Client: I want to understand what makes a small protein bind well to an NTF2 (nuclear transport factor 2) family protein from Cyanophyceae. Here are the sequences, the target's possibly covering just one domain.

Target: MLPETIRALVDAYFTQLQAMNPQAWAENFTEDALIYDPVGNPPSKPRENAEEFFSLLTLAFKELQLSQDHVFINSNQAAVKWTMRAEGKSGKRGIAEGISVFVIRDDKIQQVSSYWDDKAMMAQIRG

Starting binder: SLFKAALLVEAFESFPNLPADVRREVDRIQDDIESSGFSYEEEIRKYKRILRIIADLPEEDFGAESPEERRAVRQLKRVSRTLLRRLD

The two are predicted to dock like this:
Amino acid sequence: MLPETIRALVDAYFTQLQAMNPQAWAENFTEDALIYDPVGNPPSKPRENAEEFFSLLTLAFKELQLSQDHVFINSNQAAVKWTMRAEGKSGKRGIAEGISVFVIRDDKIQQVSSYWDDKAMMAQIRG
Amino acid sequence: SLFKAALLVEAFESFPNLPADVRREVDRIQDDIESSGFSYEEEIRKYKRILRIIADLPEEDFGAESPEERRAVRQLKRVSRTLLRRLD
């Protein structure tokens, strides 16, 4: 699999998440894809659950910015260190860092495993 | 942690005209979640308390006036019930 294909899928994941576009975001996943976000939570199925997840995001956040600080690609996987900057509906701002590991198959994302302190982010933006 | 539950609670609190006693109770539970080193199981139990509050609050008490807001309320209540089942 070409590294450029993997990079494009990773870029689309973060770009469409930031844009709050559930259909475009979901299209990048295989039908059987699983998201562990963060690892330790029950997995979600992005092809089935994107509309629900994004509806919660748009109700909770006024603004969400995601930057890819470092991207490492080996085989059919990418490991990405990212930064999230958010403004909640309360007007409060928060920042979090995390790592996401992507498994790519058939030119689509089959798995995302994310490692971050989501509780700390939500505490920062809470009104 | 329970990221989806936390998003749902934040979405719930985005409704400006929630009953004051409901908002205070949810805020108290959130304070407990944030201020402690609770086990994951204890954190789940506290989120479930909030999810029940959301699920049981009558739709009219959310203060939703537009069709879009009413759809959002129905979705919040539906997701709350789904998460409660998944966390059992």
């Amino acid at each position: 699999m070409l590294p450029e294909t993997i990079r494009a899928l990773v870029d689309a994941y973060f770009t469409q998440l930031q844009a709050m576009n559930p259909q475009a975001w979901a299209e990048n996943f295989t039908e059987d894809a699983l998201i562990y976000d963060p690892v330790g939570n029950p997995p979600s199925k992005p092809r089935e659950n994107a509309e629900e997840f994004f509806s919660l995001l748009t109700l909770a956040f006024k603004e969400l910015q995601l930057s890819q600080d470092h991207v490492f690609i080996n085989s059919n996987q990418a490991a990405v260190k990212w930064t999230m900057r958010a403004e909640g509906k309360s007007g409060k701002r928060g920042i979090a860092e995390g790592i996401s590991v992507f498994v790519i198959r058939d030119d689509k994302i089959q798995q995302v495993s994310s490692y971050w302190d989501d509780k700390a982010m939500m505490a920062q933006i809470r009104g | 942690s329970l990221f989806k539950a936390a998003l749902l609670v934040e979405a719930f609190e985005s409704f400006p005209n929630l009953p004051a006693d409901v908002r205070r109770e949810v805020d108290r539970i959130q304070d407990d979640i944030e201020s402690s080193g609770f086990s994951y199981e204890e954190e789940i139990r506290k989120y479930k308390r909030i999810l029940r509050i959301i699920a049981d609050l009558p739709e009219e008490d959310f203060g939703a006036e537009s069709p879009e807001e009413r759809r959002a309320v129905r979705q919040l209540k539906r997701v709350s019930r789904t998460l409660l089942r998944r966390l059992d």

How does the starting design sit?

Consultant: It is a minibinder of four helices, and helix 1 does most of the greasy work. The binder's Leu7 sits among the target's Phe53, Leu56, Leu57, Ala60, Phe61 and Met122, with Phe3, Ala6 and Leu8 alongside. Helix 2 brings Asp27, Gln30, Asp31 and Glu34 to the target's Arg126. On helix 3, Glu43 pairs with target Lys119, while on helix 4 Leu76 and Val79 meet target Leu59, Glu52 and Leu56. One caution covers everything that follows: both the structures and the binding outcomes come from computer models, not from experiments.

Client: Start with a double edit, L7F with D27E. What are those residues doing?

Consultant: Leu7 fills the greasy patch I just described. Asp27 forms a salt bridge with target Arg126, and its backbone hydrogen-bonds to the same residue. Together, the edits are predicted to destabilize the complex strongly, so the starting design remains the parent. Phe7 still reaches all of Leu7's neighbors, while Glu27 keeps the backbone bond but not the salt bridge. Phe's larger ring may fit this patch less well, but the contacts don't explain so large a drop, and this variant can't say which edit is responsible.

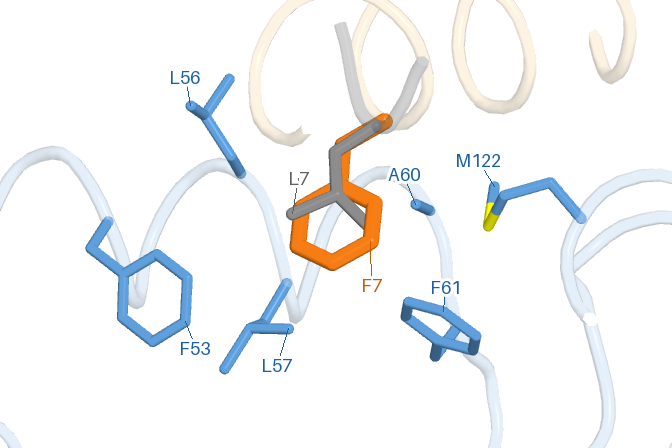
Close-up of L7F, with the old side chain in gray, the new one in orange and target residues Phe53, Leu56, Leu57, Ala60, Phe61 and Met122 in blue. These views use one predicted model apiece and draw its polar contacts as dashes; some don't hold up in repeat predictions, and the text doesn't count them.

Client: Next, K4P, near the start of helix 1.

Consultant: Lys4 makes a salt bridge with target Glu52 and lies against target Leu56. Replacing it with Pro is predicted to leave the stability of the complex about where it was, and the parent stays. Pro4 touches target Phe53 instead. Elsewhere, the side chain of Ser1 picks up a hydrogen bond to the backbone of target Asp37. That new bond may help offset the lost charge pair.

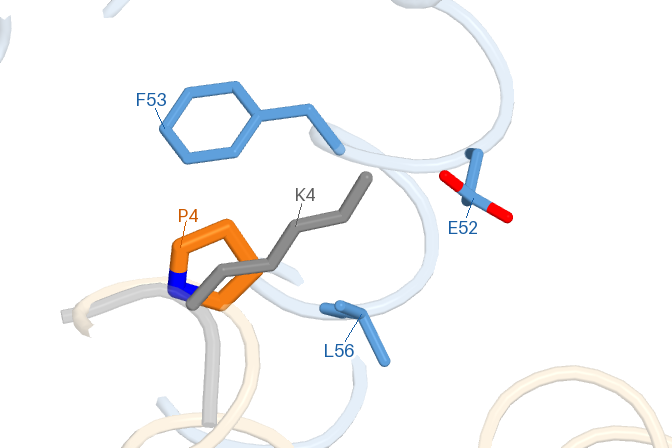
Close-up of K4P beside target residues Glu52, Phe53 and Leu56.

Client: What about A6R, also on helix 1?

Consultant: Ala6 is small and touches only target Met122. The edit is predicted to stabilize the complex, and A6R is carried into a new parent. Arg6 keeps the Met122 contact, reaches target Lys119 and forms a salt bridge with target Asp118. A long, positively charged side chain plausibly suits this spot because an acidic residue lies within reach.

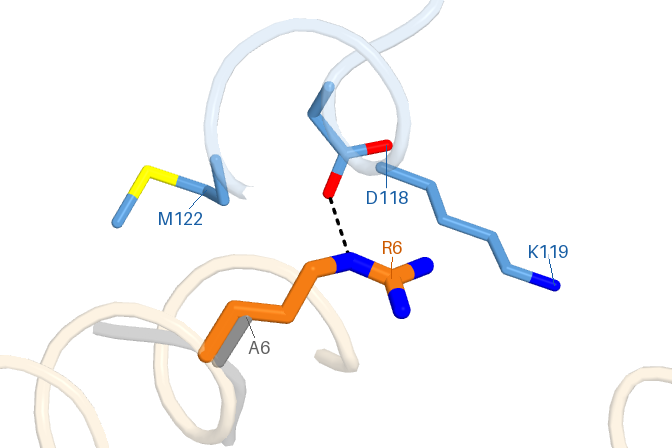
Close-up of A6R with target residues Asp118, Lys119 and Met122.

Client: On that new parent, F3L comes together with L83Q. What do those positions contribute?

Consultant: Phe3 rests against target Phe53, Trp116, Asp118 and Met122. Leu83, on helix 4, has no lasting contact with the target. The predictions see little difference between this variant and the parent, which is kept. Leu3 still touches Phe53, Trp116 and Asp118, and adds Asp37, though it gives up Met122. Gln83 only grazes target Glu52. Leu is greasy like Phe, which may be why the swap costs so little, though with two edits a small gain and a small loss could also cancel.

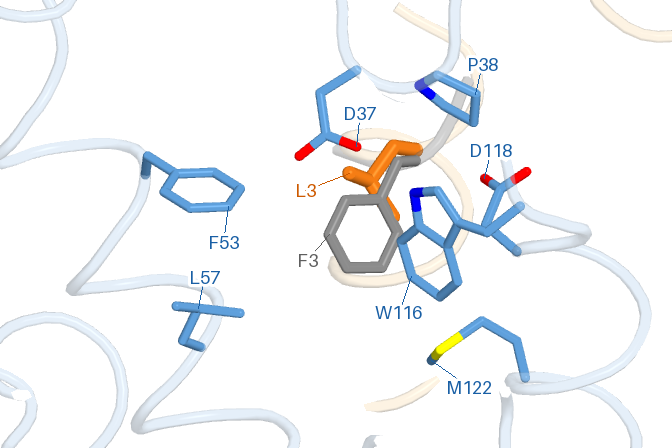
Close-up of F3L near target residues Asp37, Pro38, Phe53, Leu57, Trp116, Asp118 and Met122.

Client: Now E10V, in the middle of helix 1.

Consultant: Glu10 lies against target Ala60, Met122 and Ile125, a mostly greasy set for an acidic residue. Here the edit is predicted neither to stabilize nor to destabilize the complex noticeably, so the parent is unchanged. Val10 holds on to Ala60 and Met122 and trades Ile125 for Arg126. Nearby, Glu13 gains a salt bridge with Arg126 as the backbone bond from Asp27 disappears. Those shifts may roughly cancel.

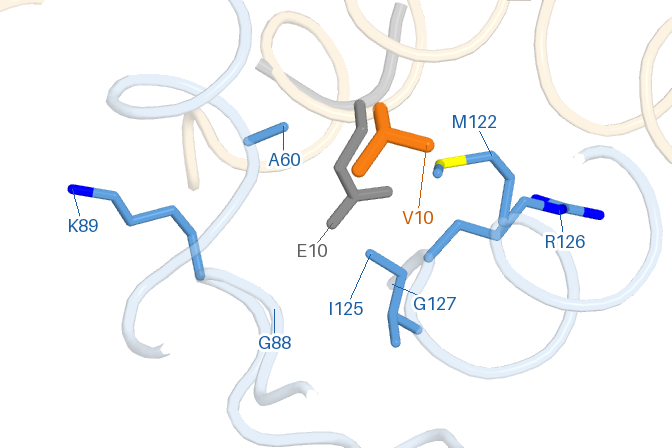
Close-up of E10V with target residues Ala60, Gly88, Lys89, Met122, Ile125, Arg126 and Gly127.

Client: Q30D puts an acid on helix 2, facing Arg126. How does that do?

Consultant: In the parent, Gln30 lies against target Arg126. Despite the opposite charges, Q30D is predicted to destabilize the complex, and the parent stands. Asp30 scarcely reaches Arg126, perhaps because its side chain is shorter. The backbone hydrogen bonds from Leu2 to target Asn41 and from Asp27 to Arg126 are lost too, though the contacts don't show why a change at position 30 would disturb Leu2.

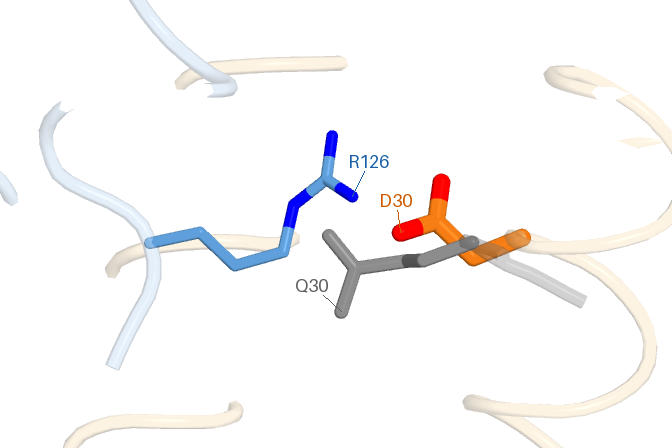
Close-up of Q30D facing target residue Arg126.

Client: Back to position 4, this time with an aromatic residue: K4W.

Consultant: Lys4 has its salt bridge with target Glu52 and also touches Phe53 and Leu56. With Trp there, the complex is predicted to be about as stable as before, and the parent remains. Trp4 spreads over target Asn49, Glu52, Phe53 and Leu56. Its broad surface may make up for the missing charge, while contacts from Phe3, Arg6 and Glu43 thin out.

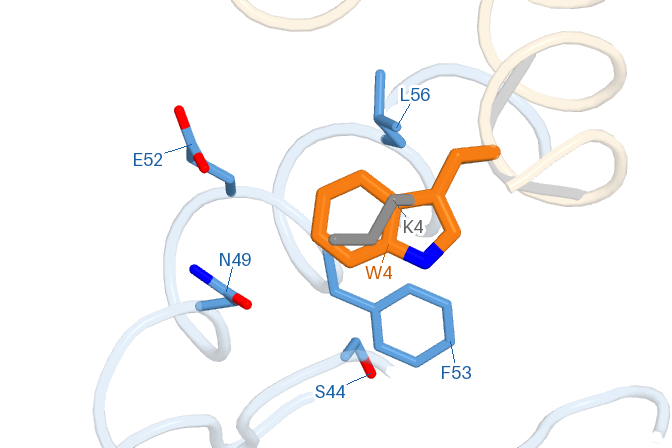
Close-up of K4W among target residues Ser44, Asn49, Glu52, Phe53 and Leu56.

Client: What happens on helix 4 with L76G?

Consultant: Leu76 packs against target Leu59. Cutting it back to Gly is predicted to destabilize the complex, so the edit is not kept. Gly76 has no side chain to offer and no lasting contact with the target. Arg86 gains a hydrogen bond to target Asn49, but that evidently doesn't compensate. The likeliest reason is the loss of greasy contact with Leu59.

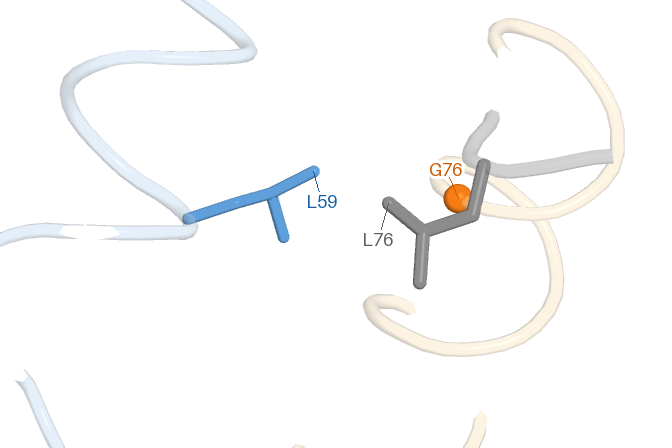
Close-up of L76G next to target residue Leu59.

Client: And R86N, further along the same helix?

Consultant: Arg86 forms a salt bridge with target Glu52. R86N is predicted to have almost no effect on stability, and the parent carries on. Asn86 is shorter and uncharged, and makes no lasting contact. The Glu52 pairing therefore seems dispensable here, possibly because Lys4 can also pair with that residue.

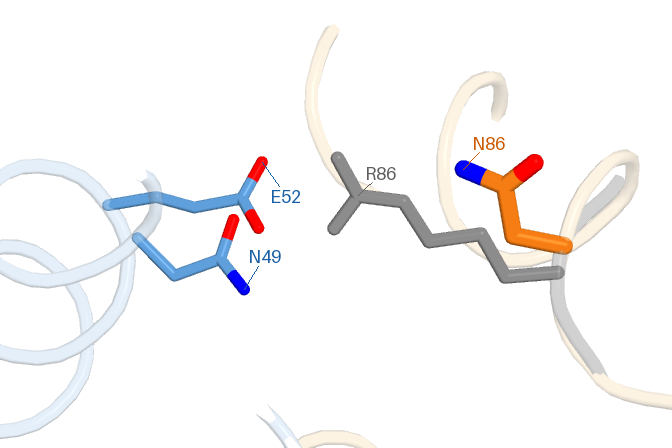
Close-up of R86N by target residues Asn49 and Glu52.

Client: The next variant combines F3S and V79Y.

Consultant: Phe3 covers target Phe53, Trp116, Asp118 and Met122, while Val79 on helix 4 touches target Glu52 and Leu56. The pair is predicted to leave stability essentially unchanged, and the parent holds its place. Ser3 keeps only a hydrogen bond to Asp118. Tyr79 reaches further, touching Ser55 and Leu59 as well as Glu52 and Leu56, and hydrogen-bonding to Ser55. Gains at 79 may be masking a loss at 3, but the pair can't settle that.

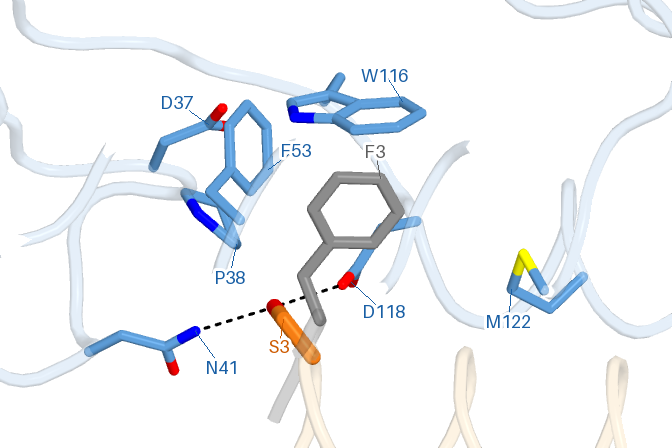
Close-up of F3S around target residues Asp37, Pro38, Asn41, Phe53, Trp116, Asp118 and Met122.

Client: D27E now appears by itself. Does that help with the first double edit?

Consultant: It does. Asp27 again has both its salt bridge and its backbone bond to target Arg126. Alone, D27E is predicted to make no real difference to stability, and the parent stays. Glu27 keeps only the backbone bond, but Glu13 gains a salt bridge with Arg126, which may compensate. Since this edit is nearly neutral here, the damage in the earlier pair probably came from L7F, with the reservation that the parent has changed since.

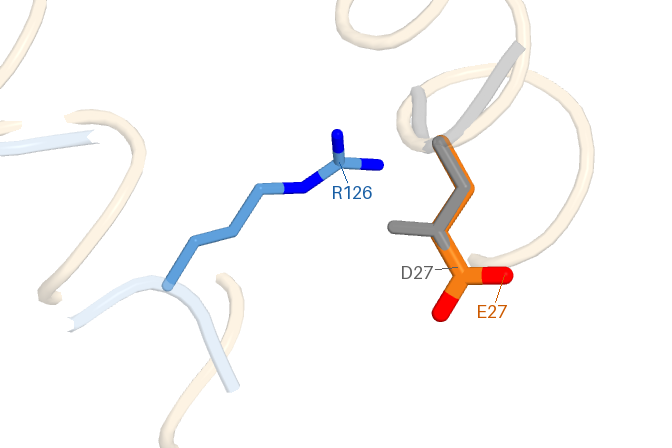
Close-up of D27E at target residue Arg126.

Client: R6K keeps the positive charge at position 6. Is the charge enough?

Consultant: Arg6 has a salt bridge with target Asp118 and touches Lys119 and Met122. The switch to Lys is predicted to destabilize the complex, so Arg6 stays in the parent. Lys6 retains the Asp118 salt bridge and the Met122 contact but no longer touches Lys119. Contacts from Ser1, Leu2 and Glu43 go as well. Charge alone seems not to be enough, and Arg's larger head group may be what serves better.

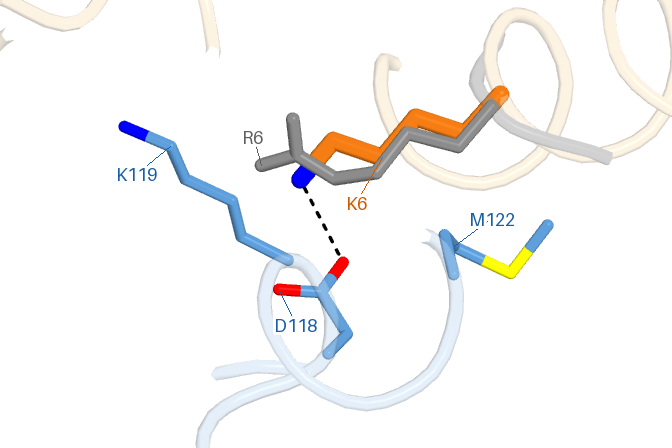
Close-up of R6K with target residues Asp118, Lys119 and Met122.

Client: Then V79L together with D88N, at the binder's tail end.

Consultant: Val79 touches target Glu52 and Leu56, and Asp88 has no lasting contact with the target. This pair is predicted to stabilize the complex, and both edits enter the new parent. Leu79 lies on Leu56, Asn88 just grazes target Pro42, and Gln75 adds a contact with Leu59. Leu's larger greasy side chain may suit this patch, but the contacts listed barely improve and the credit can't be divided between the two edits.

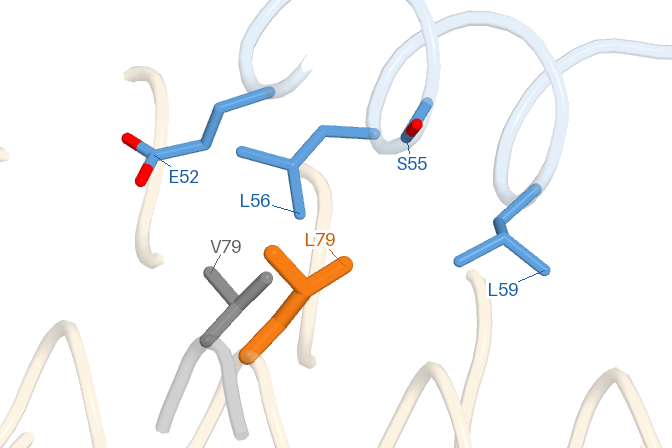
Close-up of V79L with target residues Glu52, Ser55, Leu56 and Leu59.

Client: E10V returns on this parent. Does the background matter?

Consultant: Glu10 now touches target Ala60, Met122 and Ile125, and its side chain hydrogen-bonds to the backbone of Gly127. This time E10V is predicted to stabilize the complex, and it joins the parent. Val10 lies against Met122, Ile125 and the Arg126 side chain. A greasy residue plausibly suits Met122 and Ile125 better than an acid does. The same edit is about neutral on the earlier parent, though, so its benefit seems to depend on context, and the contacts don't fully explain why.

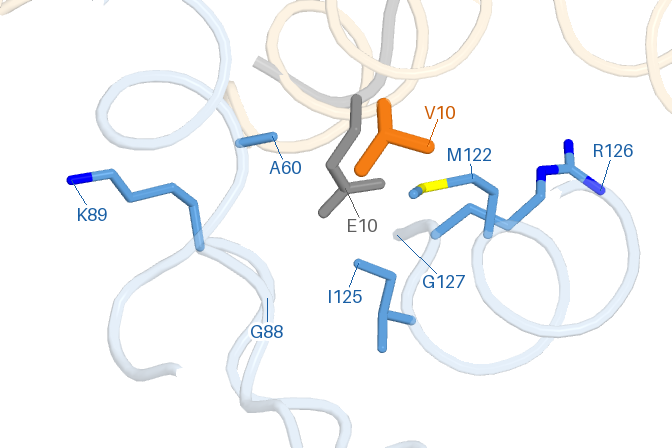
Close-up of E10V on the later parent, with target residues Ala60, Gly88, Lys89, Met122, Ile125, Arg126 and Gly127.

Client: What about S1W with I33E?

Consultant: Ser1 rests on target Asn41, and the backbone of Ile33 on helix 2 hydrogen-bonds to target Lys119. Combined, the edits are predicted to destabilize the complex, and the parent is retained. Neither Trp1 nor Glu33 keeps a lasting contact, and Leu2 loses its backbone bond to Asn41. Bulky Trp may be hard to place at position 1, but the variant doesn't reveal which edit does the harm.

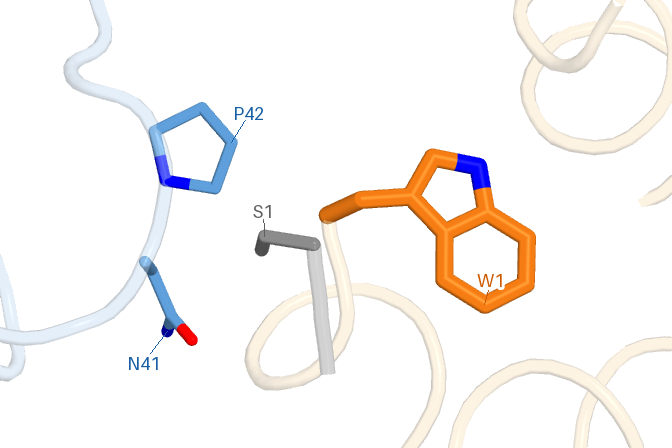
Close-up of S1W near target residues Asn41 and Pro42.

Client: E34D shortens an acid on helix 2. What follows?

Consultant: Glu34 touches target Ala123 and has a salt bridge with Arg126. Stability is predicted to stay about level with E34D, and the parent is not replaced. Asp34 keeps the salt bridge but not the Ala123 contact, and the one from Asp31 to Arg126 drops out. Keeping the negative charge at 34 is probably what limits the cost.

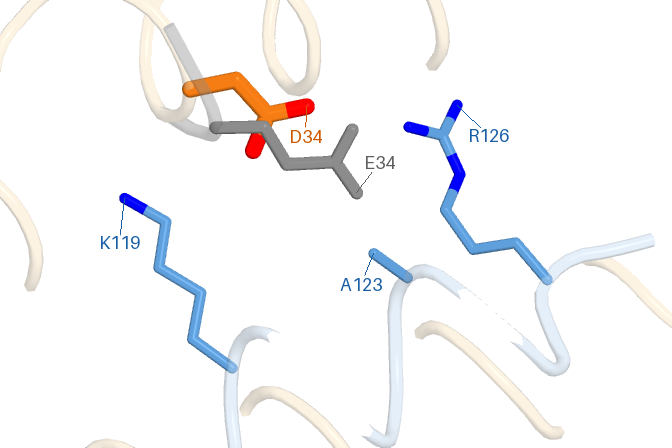
Close-up of E34D by target residues Lys119, Ala123 and Arg126.

Client: D27K reverses the charge opposite Arg126. Surely that matters?

Consultant: Asp27 has a salt bridge with target Arg126, so a penalty would be a fair guess. Yet D27K is predicted to neither stabilize nor destabilize the complex to any clear degree, and the parent stays. Lys27 just brushes Arg126. Other acids nearby, Glu13, Asp31 and Glu34, still pair with that residue, which may be why losing one is tolerated.

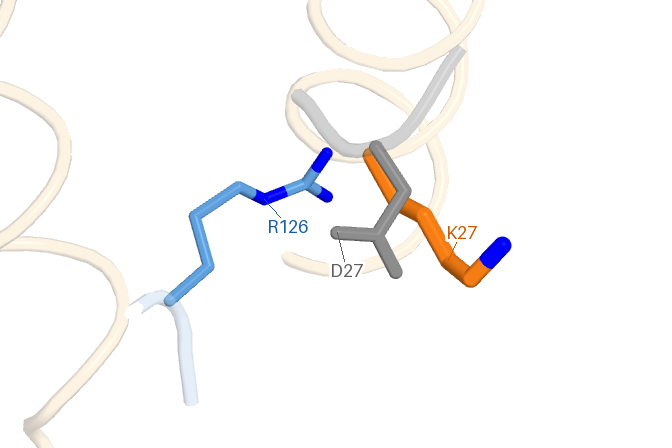
Close-up of D27K opposite target residue Arg126.

Client: And E65L, in a loop?

Consultant: Glu65 has no lasting contact with the target. Changing it to Leu is predicted to leave the complex about as stable as the parent, which is kept. Leu65 makes no lasting contact either. With the side chain away from the interface, a small effect is unsurprising.

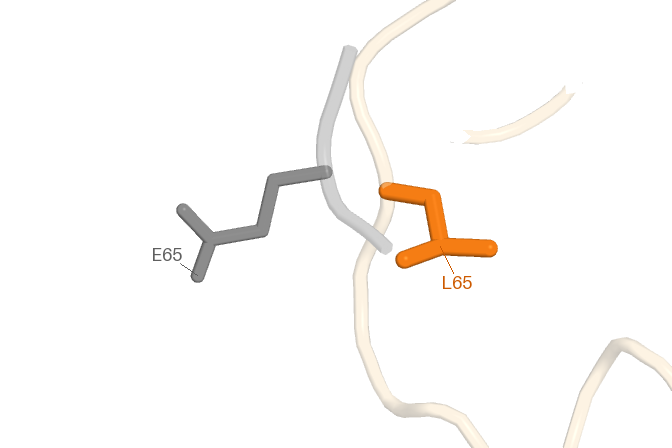
Close-up of E65L, where no target residue is close enough to be drawn.

Client: Which design comes out on top?

Consultant: The last parent, which carries A6R, V79L, D88N and E10V. It is predicted to be far more stable in complex with the target than the starting design, and its modeled interface is a confident one.

Final binder: SLFKARLLVVAFESFPNLPADVRREVDRIQDDIESSGFSYEEEIRKYKRILRIIADLPEEDFGAESPEERRAVRQLKRLSRTLLRRLN

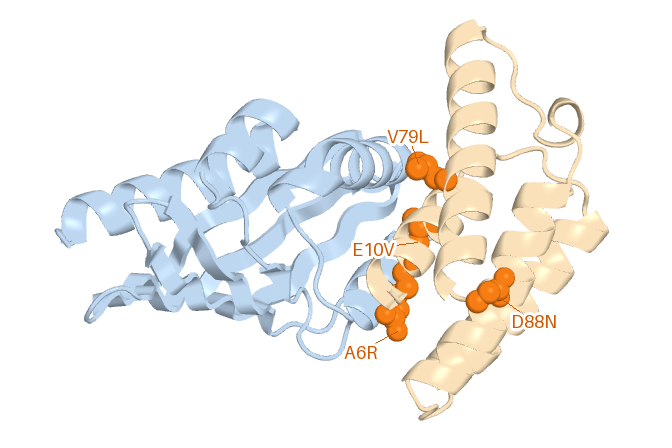
The whole final complex, with the target in pale blue, the binder in pale orange and the side chains that differ from the start as orange spheres.

Client: So what does this target want from a binder?

Consultant: The predictions favor a greasy helix 1 laid along the target's Phe53, Leu56, Leu57, Ala60 and Met122. Leu is the safe choice at position 7, since Phe there is the probable culprit in the worst variant. Position 6 favors Arg, which pairs with Asp118 and also touches Lys119 and Met122. Both Ala and Lys do less well. Val at 10 is favored in the final background, but was neutral earlier.

On helix 4, position 76 wants a greasy side chain against Leu59, and Gly should be avoided. Leu at 79 looks favorable, though it arrived with D88N, and Tyr there, paired with F3S, changed little.

Around Arg126, several acids share the work. Position 27 tolerates Glu or even Lys, and 34 accepts Asp. More acid isn't automatically better, however: Gln at 30 is favored over Asp.

Some contacts look more important than they prove to be. Lys4 can become Pro or Trp, and Arg86 can become Asn, with little predicted change, even though each gives up a salt bridge with Glu52. Phe3 also seems replaceable, but it was only tested alongside other edits. S1W with I33E is best avoided as a pair, with the blame unassigned.

The broad lesson is to protect the greasy core, match Asp118 with Arg, and judge a charged contact by what happens when it is removed, not by its presence alone.